A minibinder for a response regulator receiver protein

The binder covers a surface formed by two target helices and their neighbouring loops, where hydrophobic side chains lie among charged ones. The target is a response regulator receiver protein from the Microgenomates group, possibly one domain of it.

Target sequence: MSNAALKDSGKKRVMAVDDDLGILEVIKIILEDKGYDVLAVADGRVVKKRVKDFLPEVILIDLWMSGMDGHEVTRELKKDSSTQHIPVVAISALSHGEKIAKEAGADDFLAKPFNIDDLIALVEKYLLKKQ

Starting binder, 85 residues: MSEIEELLREIEEVLENNPEKGEGIDPRVVIKLFKRAARVLEEIGDERAKRFLKLLSKAKEELSPESAYLVLQYAAEYFRKVLRQ

In silico complex, binder last:
């Protein structure tokens, strides 16, 4: 069995990054119910390593996390030629969060609290562009 | 009306009274709904119900407003699907 077969599960891969474990679990359940392969990451410091191992096709990332902020993670992903192509949707409850997301290089923004349908639509928007 | 139908109606009422942000959702109402939902989910017992039960058991410690809003939305969606079967 080849390494390519191990990566080809037939499901689109979504990474969700947020230090709120409740939100992570709900996002994971919602997107898995839609047929996605979801990796939930609670620690911004490990995101780059997990991206290289999981190869997500879209990343959802909360802008303000303890330890390492999501806008810093986003900036690092967009500076690295091996990851800069991956769409990043920034999520935030902050006033001015959309501006912070744009300055970090995020491809889109979702304000907290959000409707489940809006989350799904944003994920589909970036996954359907590759079909 | 079944317990699932009554539960769904009450969840939808909470969501309708807090349409945009979850701000002003009374935590006591949410906790009461979660306790009732847990009993129903145990009786259904499918894989989605089991994952939802796991999420609800974590809510005992602390529930952010964002998490509460999402959990209620997911619960409503799930119970609508159950009632269509």
């Amino acid at each position: 069995m080849s390494n390519a077969a191990l990566k080809d599960s037939g499901k689109k891969r979504v990474m969700a990054v947020d230090d709120d474990l409740g939100i992570l679990e709900v996002i994971k359940i919602i997107l898995e119910d839609k047929g996605y392969d979801v990796l939930a990451v609670a620690d911004g410091r490990v995101v780059k390593k997990r991206v290289k191992d999981f190869l997500p096709e879209v990343i959802l990332i909360d802008l303000w996390m303890s330890g390492m902020d999501g806008h810093e993670v986003t900036r690092e992903l967009k500076k690295d030629s091996s990851t800069q192509h991956i769409p990043v949707v920034a999520i935030s409850a902050l006033s001015h969060g959309e501006k912070i997301a744009k300055e970090a290089g995020a491809d889109d923004f979702l304000a907290k609290p959000f409707n489940i349908d809006d989350l799904i639509a944003l994920v589909e928007k970036y996954l359907l562009k590759k079909q | 009306m079944s317990e699932i139908e009554e539960l769904l109606r009450e969840i939808e009422e909470v969501l309708e009274n807090n349409p945009e942000k979850g701000e002003g959702i009374d935590p006591r109402v949410v906790i009461k709904l979660f306790k009732r939902a847990a009993r129903v989910l145990e009786e259904i017992g499918d894989e989605r119900a089991k994952r939802f039960l796991k999420l609800l058991s974590k809510a005992k410690e602390e529930l952010s407003p964002e998490s509460a809003y999402l959990v209620l939305q997911y619960a409503a969606e799930y119970f609508r699907k159950v009632l269509r079967q």

The binder docks mainly through its third and fourth helices. Leu55, on helix 3, rests against target Glu25, Val26 and Ile29, while Arg48 and Arg51 form salt bridges with target Asp33. On helix 4, Leu70 meets target Ile23, Val26 and Phe114, and Gln73 hydrogen-bonds to the target's backbone.

All structures and outcomes here come from computation, so every ranking reflects predicted binding rather than measurement. Each mutant is compared with the parent sequence, the best design up to that point. Substitutions are always in the binder.

1. How do Arg51Tyr and Leu70Lys change the starting design? The mutant ranks far lower, and the prediction finds no reliable placement for it. Tyrosine cannot reproduce Arg51's salt bridge to target Asp33, and lysine would bring a charge among the hydrophobic target residues around Leu70. Either could be responsible, and the parent sequence stays.

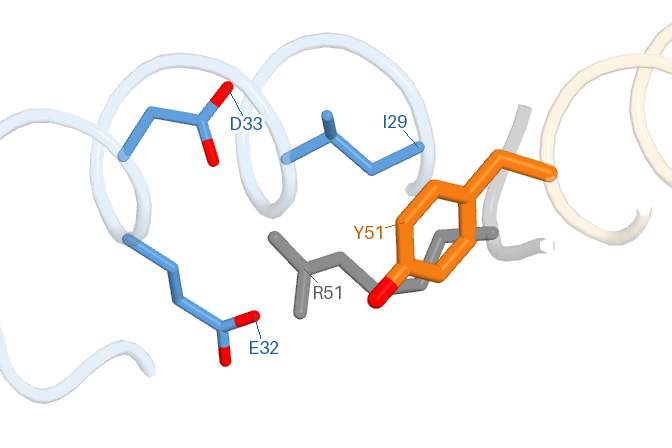
Arg51Tyr is overlaid on the earlier pose near target Ile29, Glu32 and Asp33, with the old side chain gray, the new one orange and target residues blue. These views use one predicted model apiece and draw its polar contacts as dashes; the text follows the consensus of the predictions, so the two can differ.

2. What follows from Leu55Lys with Glu66Lys? This pair ranks far lower, again without a trustworthy pose. Lys55 would put a charge where leucine covers target Val26 and Ile29. On helix 4, Glu66 lies against target Ile23 and Lys112, so reversing its charge may introduce repulsion. Neither substitution is kept.

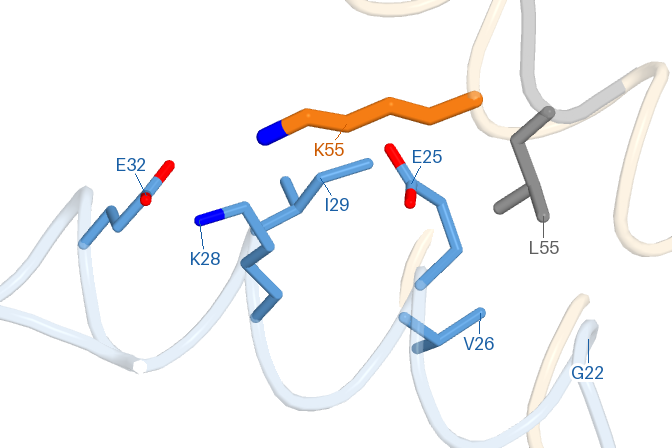
Leu55Lys is overlaid on the earlier pose near target Glu25, Val26 and Ile29.

3. Where does the combination of Glu20Thr, Arg51Glu and Leu70Ala rank? It falls far below the parent sequence and is dropped. No dependable complex emerges, so the old contacts are the only guide. Loop residue Glu20 only grazes target Pro113, but Glu51 would face the like-charged target Asp33, and Ala70 would probably leave a gap over target Ile23, Val26 and Phe114.

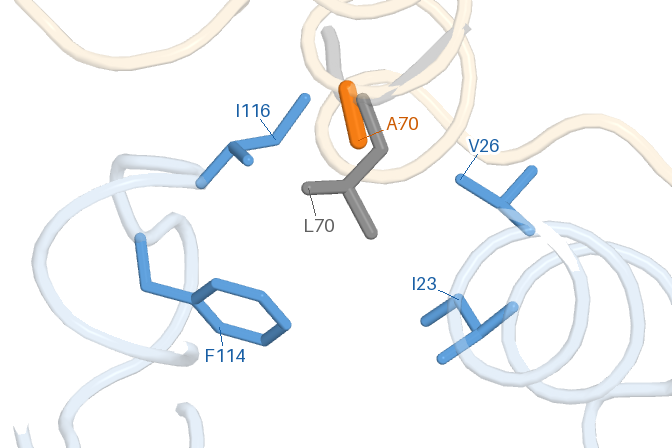
Leu70Ala is overlaid on the earlier pose near target Ile23, Val26, Phe114 and Ile116.

4. What do Pro19Ile and Arg48Lys do together? They rank higher and define the new parent sequence. Loop position 19 has no lasting target contact in either form, and Lys48 merely brushes target Asp33, giving up arginine's salt bridge. Elsewhere, binder Arg51 pairs with target Glu32 and binder Glu66 with target Lys112, although binder Lys21 leaves target Pro113 and binder Lys81 nears the like-charged target Lys34. The new pairs may help, but the substituted residues' own contacts do not explain the gain.

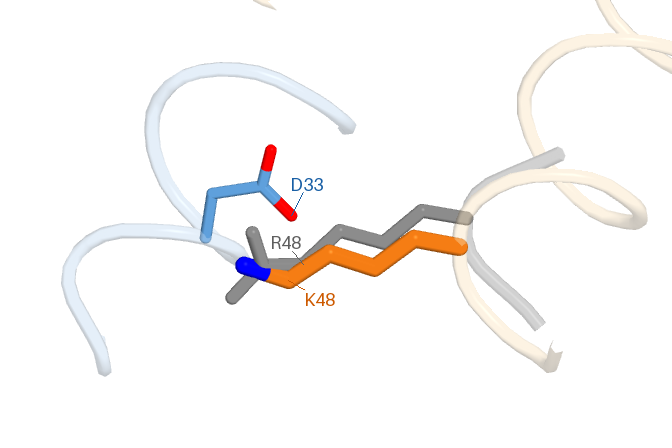
Arg48Lys is shown beside target Asp33.

5. How does the mutant carrying Lys48Gln and Ser67Ala compare? It ranks higher, and both substitutions carry forward. Gln48, like the lysine, makes only slight contact with target Asp33. On helix 4, Ser67 rests on target Gly22 in the parent sequence, whereas alanine meets both Gly22 and Ile23. A small nonpolar side chain plausibly suits this close approach, though its effect is not isolated. The Arg51 and Glu66 salt bridges just gained disappear.

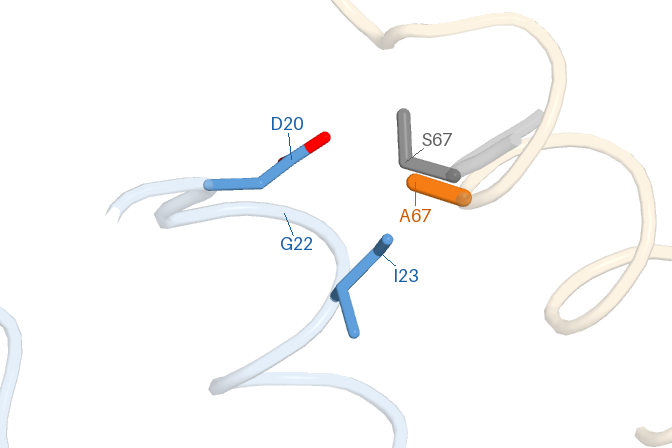
Ser67Ala is shown with target Asp20, Gly22 and Ile23.

6. What is the effect of Gln73Ala alone? The ranking is far lower, so glutamine stays. Its amide hydrogen-bonds to the backbone of target Phe114 and Ile116, and the side chain lies against Asn115 and Ile116. Alanine has no amide and hardly reaches Ile116. Binder Tyr69 also loses a hydrogen bond to target Asn115, and added packing by binder Leu70 and Tyr74 does not compensate. Gln73 appears to anchor helix 4 to this target loop.

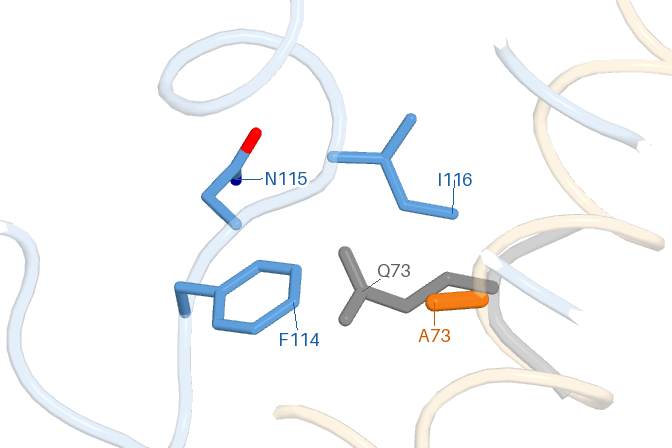
Gln73Ala is shown with target Phe114, Asn115 and Ile116.

7. How does Ala67Tyr fare alongside Gln73Asp? The mutant ranks far lower, has no credible docked arrangement and is discarded. Tyrosine is probably too bulky for the space alanine occupies against target Gly22 and Ile23. Aspartate is shorter than glutamine and cannot donate a hydrogen bond to the target backbone. Both may contribute.

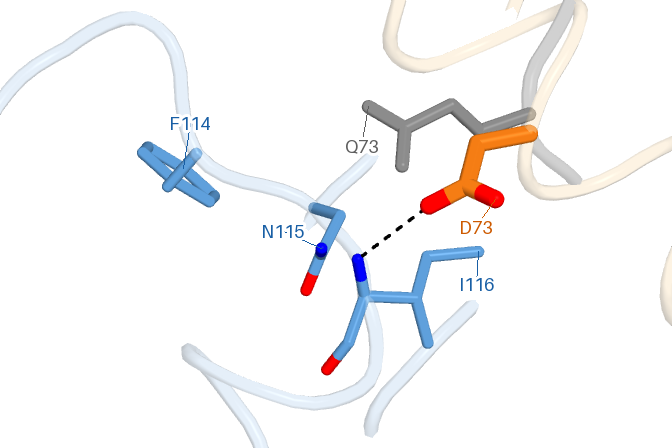
Gln73Asp is shown with target Phe114, Asn115 and Ile116.

8. What comes of Arg51Lys plus Leu70Met? The result ranks far lower and is not retained. Lys51 preserves the salt bridge to target Asp33, and Met70 still meets target Val26 and Phe114. However, binder Tyr69 loses its hydrogen bond to target Asn115, and binder Tyr74 no longer rests on Asp33. Side-chain shape may matter beyond charge or hydrophobicity, but the contacts explain little of so large a drop.

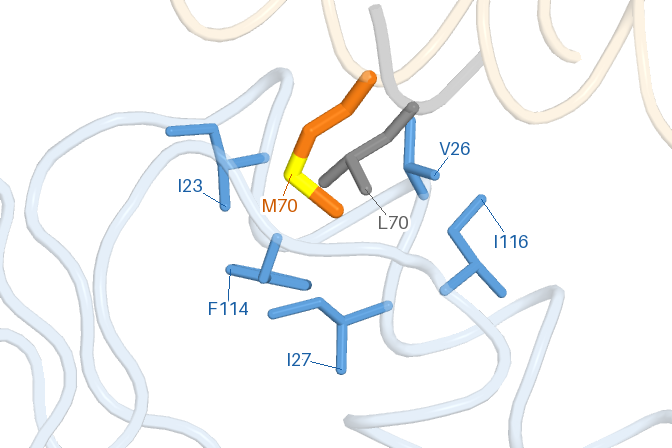
Leu70Met is shown with target Ile23, Val26, Phe114 and Ile116.

9. What happens with Leu55Phe as the only substitution? It ranks higher and joins the parent sequence. Leucine touches target Glu25, Val26 and Ile29, while phenylalanine here touches Glu25 and Val26. Binder Glu66 regains its salt bridge with target Lys112, and binder Lys58 loses one with target Glu25. The gain belongs to this substitution, perhaps because a broad, flat ring fits the target helix more closely.

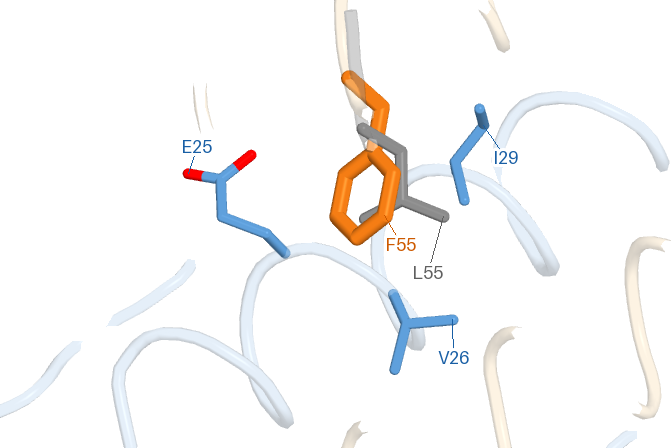
Leu55Phe is shown with target Glu25, Val26 and Ile29.

10. Where do Phe55Tyr, Leu63Phe and Leu70Val leave the design? They leave it ranked lower, and the parent sequence is unchanged. Tyr55 adds a hydrogen bond to the backbone of target Gly22 and contact with Ile29. Loop position 63 loses its faint touch on Gly22, while Val70 keeps target Val26 and Phe114 and adds Ile116. These contacts do not account for the decline, although the shorter valine may fill the space less well.

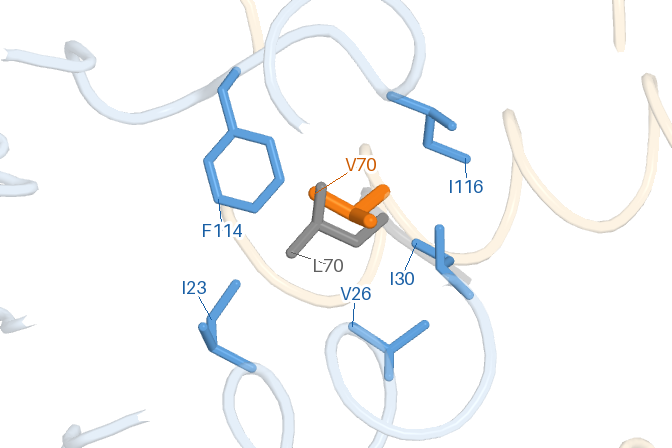
Leu70Val is shown with target Ile23, Val26, Ile30, Phe114 and Ile116.

11. What about Gln48Thr, Phe55Tyr and Val71Ile? This mutant ranks far lower and is set aside. Gln48 by now both hydrogen-bonds to and rests on target Asp33, and threonine keeps only the bond. Tyr55 adds target Ile29 to the ring's contacts, and Ile71 on helix 4 meets target Val26 just as valine does. Binder Lys58 regains its salt bridge as Glu66 loses its own. Crowding around Val26 is possible, but no clear cause stands out.

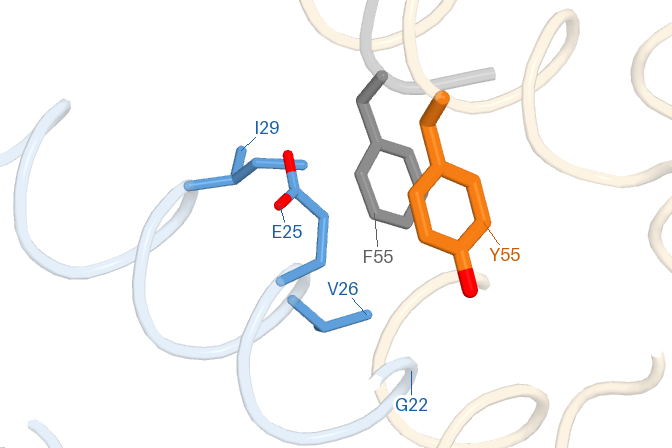
Phe55Tyr is shown with target Gly22, Glu25, Val26 and Ile29.

12. How does the design respond to Phe55Met with Leu70Phe? Its ranking is far lower, with no reliable pose, so both are rejected. Both original side chains touch target Val26. Methionine gives up the flat ring at 55, while a ring at 70 may not fit between target Val26 and Phe114. Keeping both positions hydrophobic is evidently not enough.

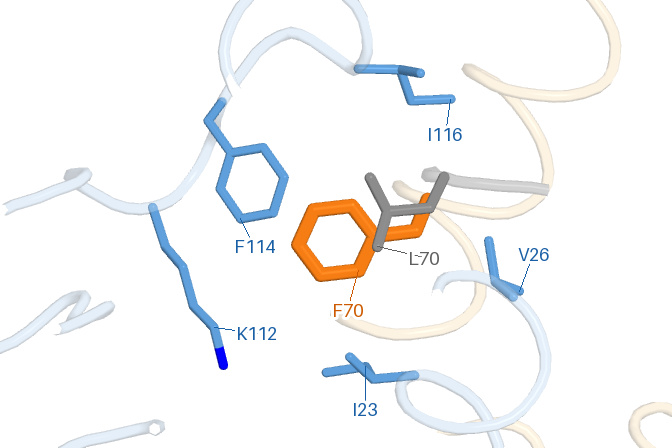
Leu70Phe is shown with target Ile23, Val26, Phe114 and Ile116.

13. What does Gln73Ala do now that the parent sequence contains Phe55? It again ranks far lower, and glutamine is retained. The hydrogen bonds to the backbone of target Phe114 and Ile116 vanish, and new packing of binder Tyr74 on Ile116 does not make up for them. The same result in a second background supports the idea of a polar anchor.

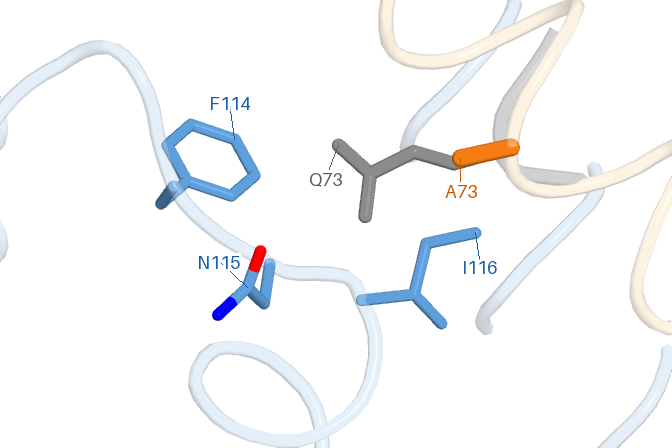
Gln73Ala is shown with target Phe114, Asn115 and Ile116.

14. What results from combining Gly22Val, Val71Ala and Glu77Lys? The mutant ranks higher, and all three are adopted. Val22 gives a binder loop a hydrophobic contact with target Pro113 that glycine lacks. Ala71 largely withdraws from target Val26, while binder Leu70 gains target Ile30 and Ile116. On helix 4, Glu77 pairs with target Lys34 but sits near the like-charged Asp117, whereas Lys77 forms a salt bridge with Asp117. Better packing and charge matching may both help, despite binder Glu66 losing its bridge to target Lys112.

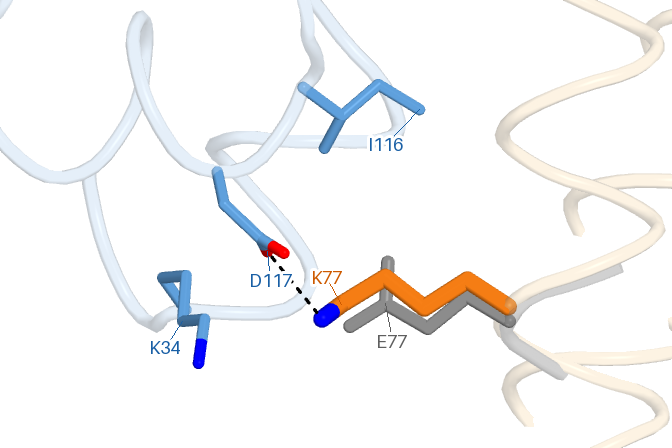
Glu77Lys is shown with target Lys34, Ile116 and Asp117.

15. How do Gln48Lys and Arg51Tyr perform as a pair? They rank lower, so Gln48 and Arg51 remain. The salt bridge to target Asp33 passes from position 51 to 48, replacing glutamine's hydrogen bond, and Tyr51 settles on target Ile29. Binder Phe55 loses contact with target Glu25 and Ile29, while binder Lys54 pairs with Glu25. The tyrosine may be competing with Phe55 for the same surface.

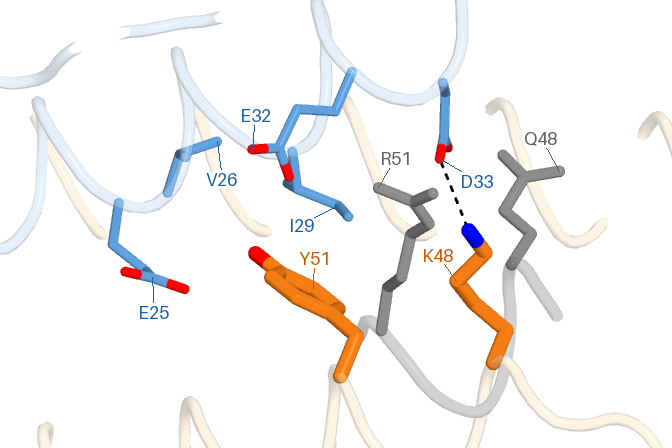
Arg51Tyr and Gln48Lys are shown with target Glu25, Ile29 and Asp33.

16. What does Ile25Leu do on its own? The mutant ranks about level with the parent sequence, which stays in place. Neither side chain at this loop position contacts the target consistently, so exchanging similar hydrophobic residues probably leaves the interface alone.

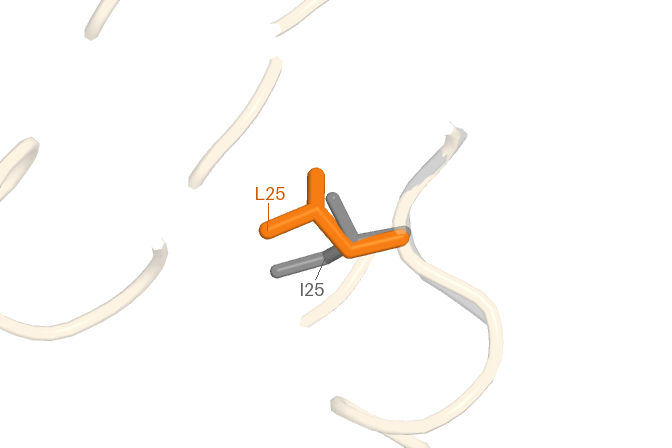
Ile25Leu is shown with no target residue close enough to draw.

17. What is the outcome of Gly24Glu, Ser64Thr and Ala68Met? The mutant ranks higher and becomes the parent sequence. Loop position 24 and helix 4 position 68 make no sustained target contact before or after. In the loop leading into helix 4, Thr64 keeps serine's hydrogen bond to target Asp20 and also packs against it. Its extra methyl group may help, though the other substitutions could act through the binder's own structure.

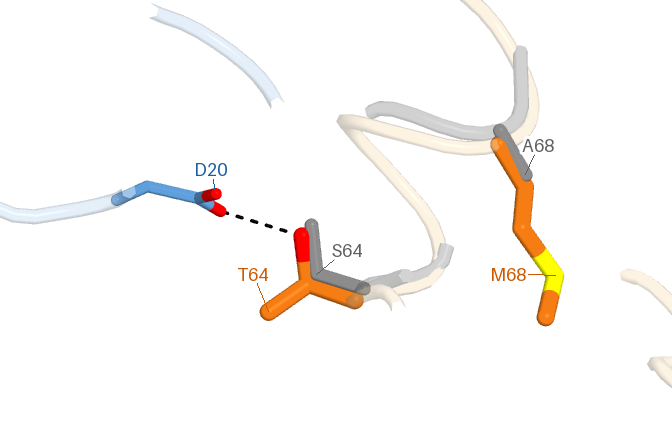
Ser64Thr and Ala68Met are shown with target Asp20.

This last mutant is the best overall, ranking far higher than the start with a confidently predicted interface. Relative to the start, it carries Pro19Ile, Gly22Val, Gly24Glu, Arg48Gln, Leu55Phe, Ser64Thr, Ser67Ala, Ala68Met, Val71Ala and Glu77Lys.

Final sequence: MSEIEELLREIEEVLENNIEKVEEIDPRVVIKLFKRAARVLEEIGDEQAKRFLKFLSKAKEELTPEAMYLALQYAAKYFRKVLRQ

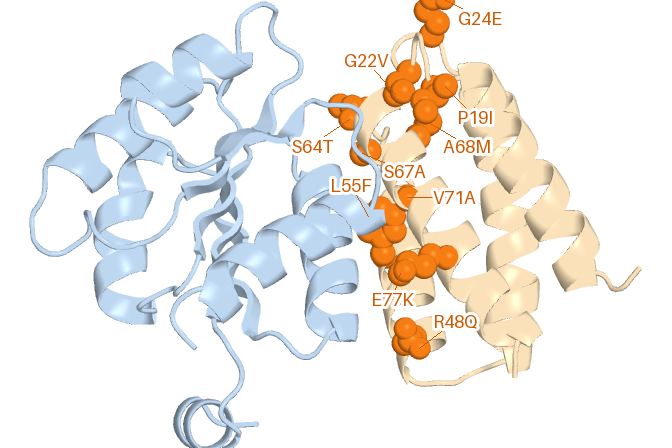
The whole final complex is shown with the target pale blue, the binder pale orange and side chains that differ from the start as orange spheres.

For this target, the predictions favor a closely fitted hydrophobic centre. Binder Leu70 covers target Ile23, Val26, Ile30, Phe114 and Ile116, and binder Phe55 lies along target Glu25, Val26 and Ile29. Binder Tyr74, never varied, covers target Ile29 and Ile30 and hydrogen-bonds to Asp33. The top designs also have a small alanine at 67 against target Gly22 and Ile23, another at 71, and valine at 22 against target Pro113.

Around that centre, the predictions favor polar groups with the right reach. The clearest case is binder Gln73, whose amide meets the backbone of target Phe114 and Ile116. Support is less direct for binder Arg51 and Gln48 at target Asp33, binder Thr64 at target Asp20, and binder Lys77 at target Asp117.

The predictions most firmly disfavor shortening Gln73. Every mutant replacing Leu70 or Arg51 also ranks lower, as do those with a charge at 55, a bulky ring at 67 or a charge reversal at 66. These are changes to avoid, with the caution that each was tested only alongside other substitutions.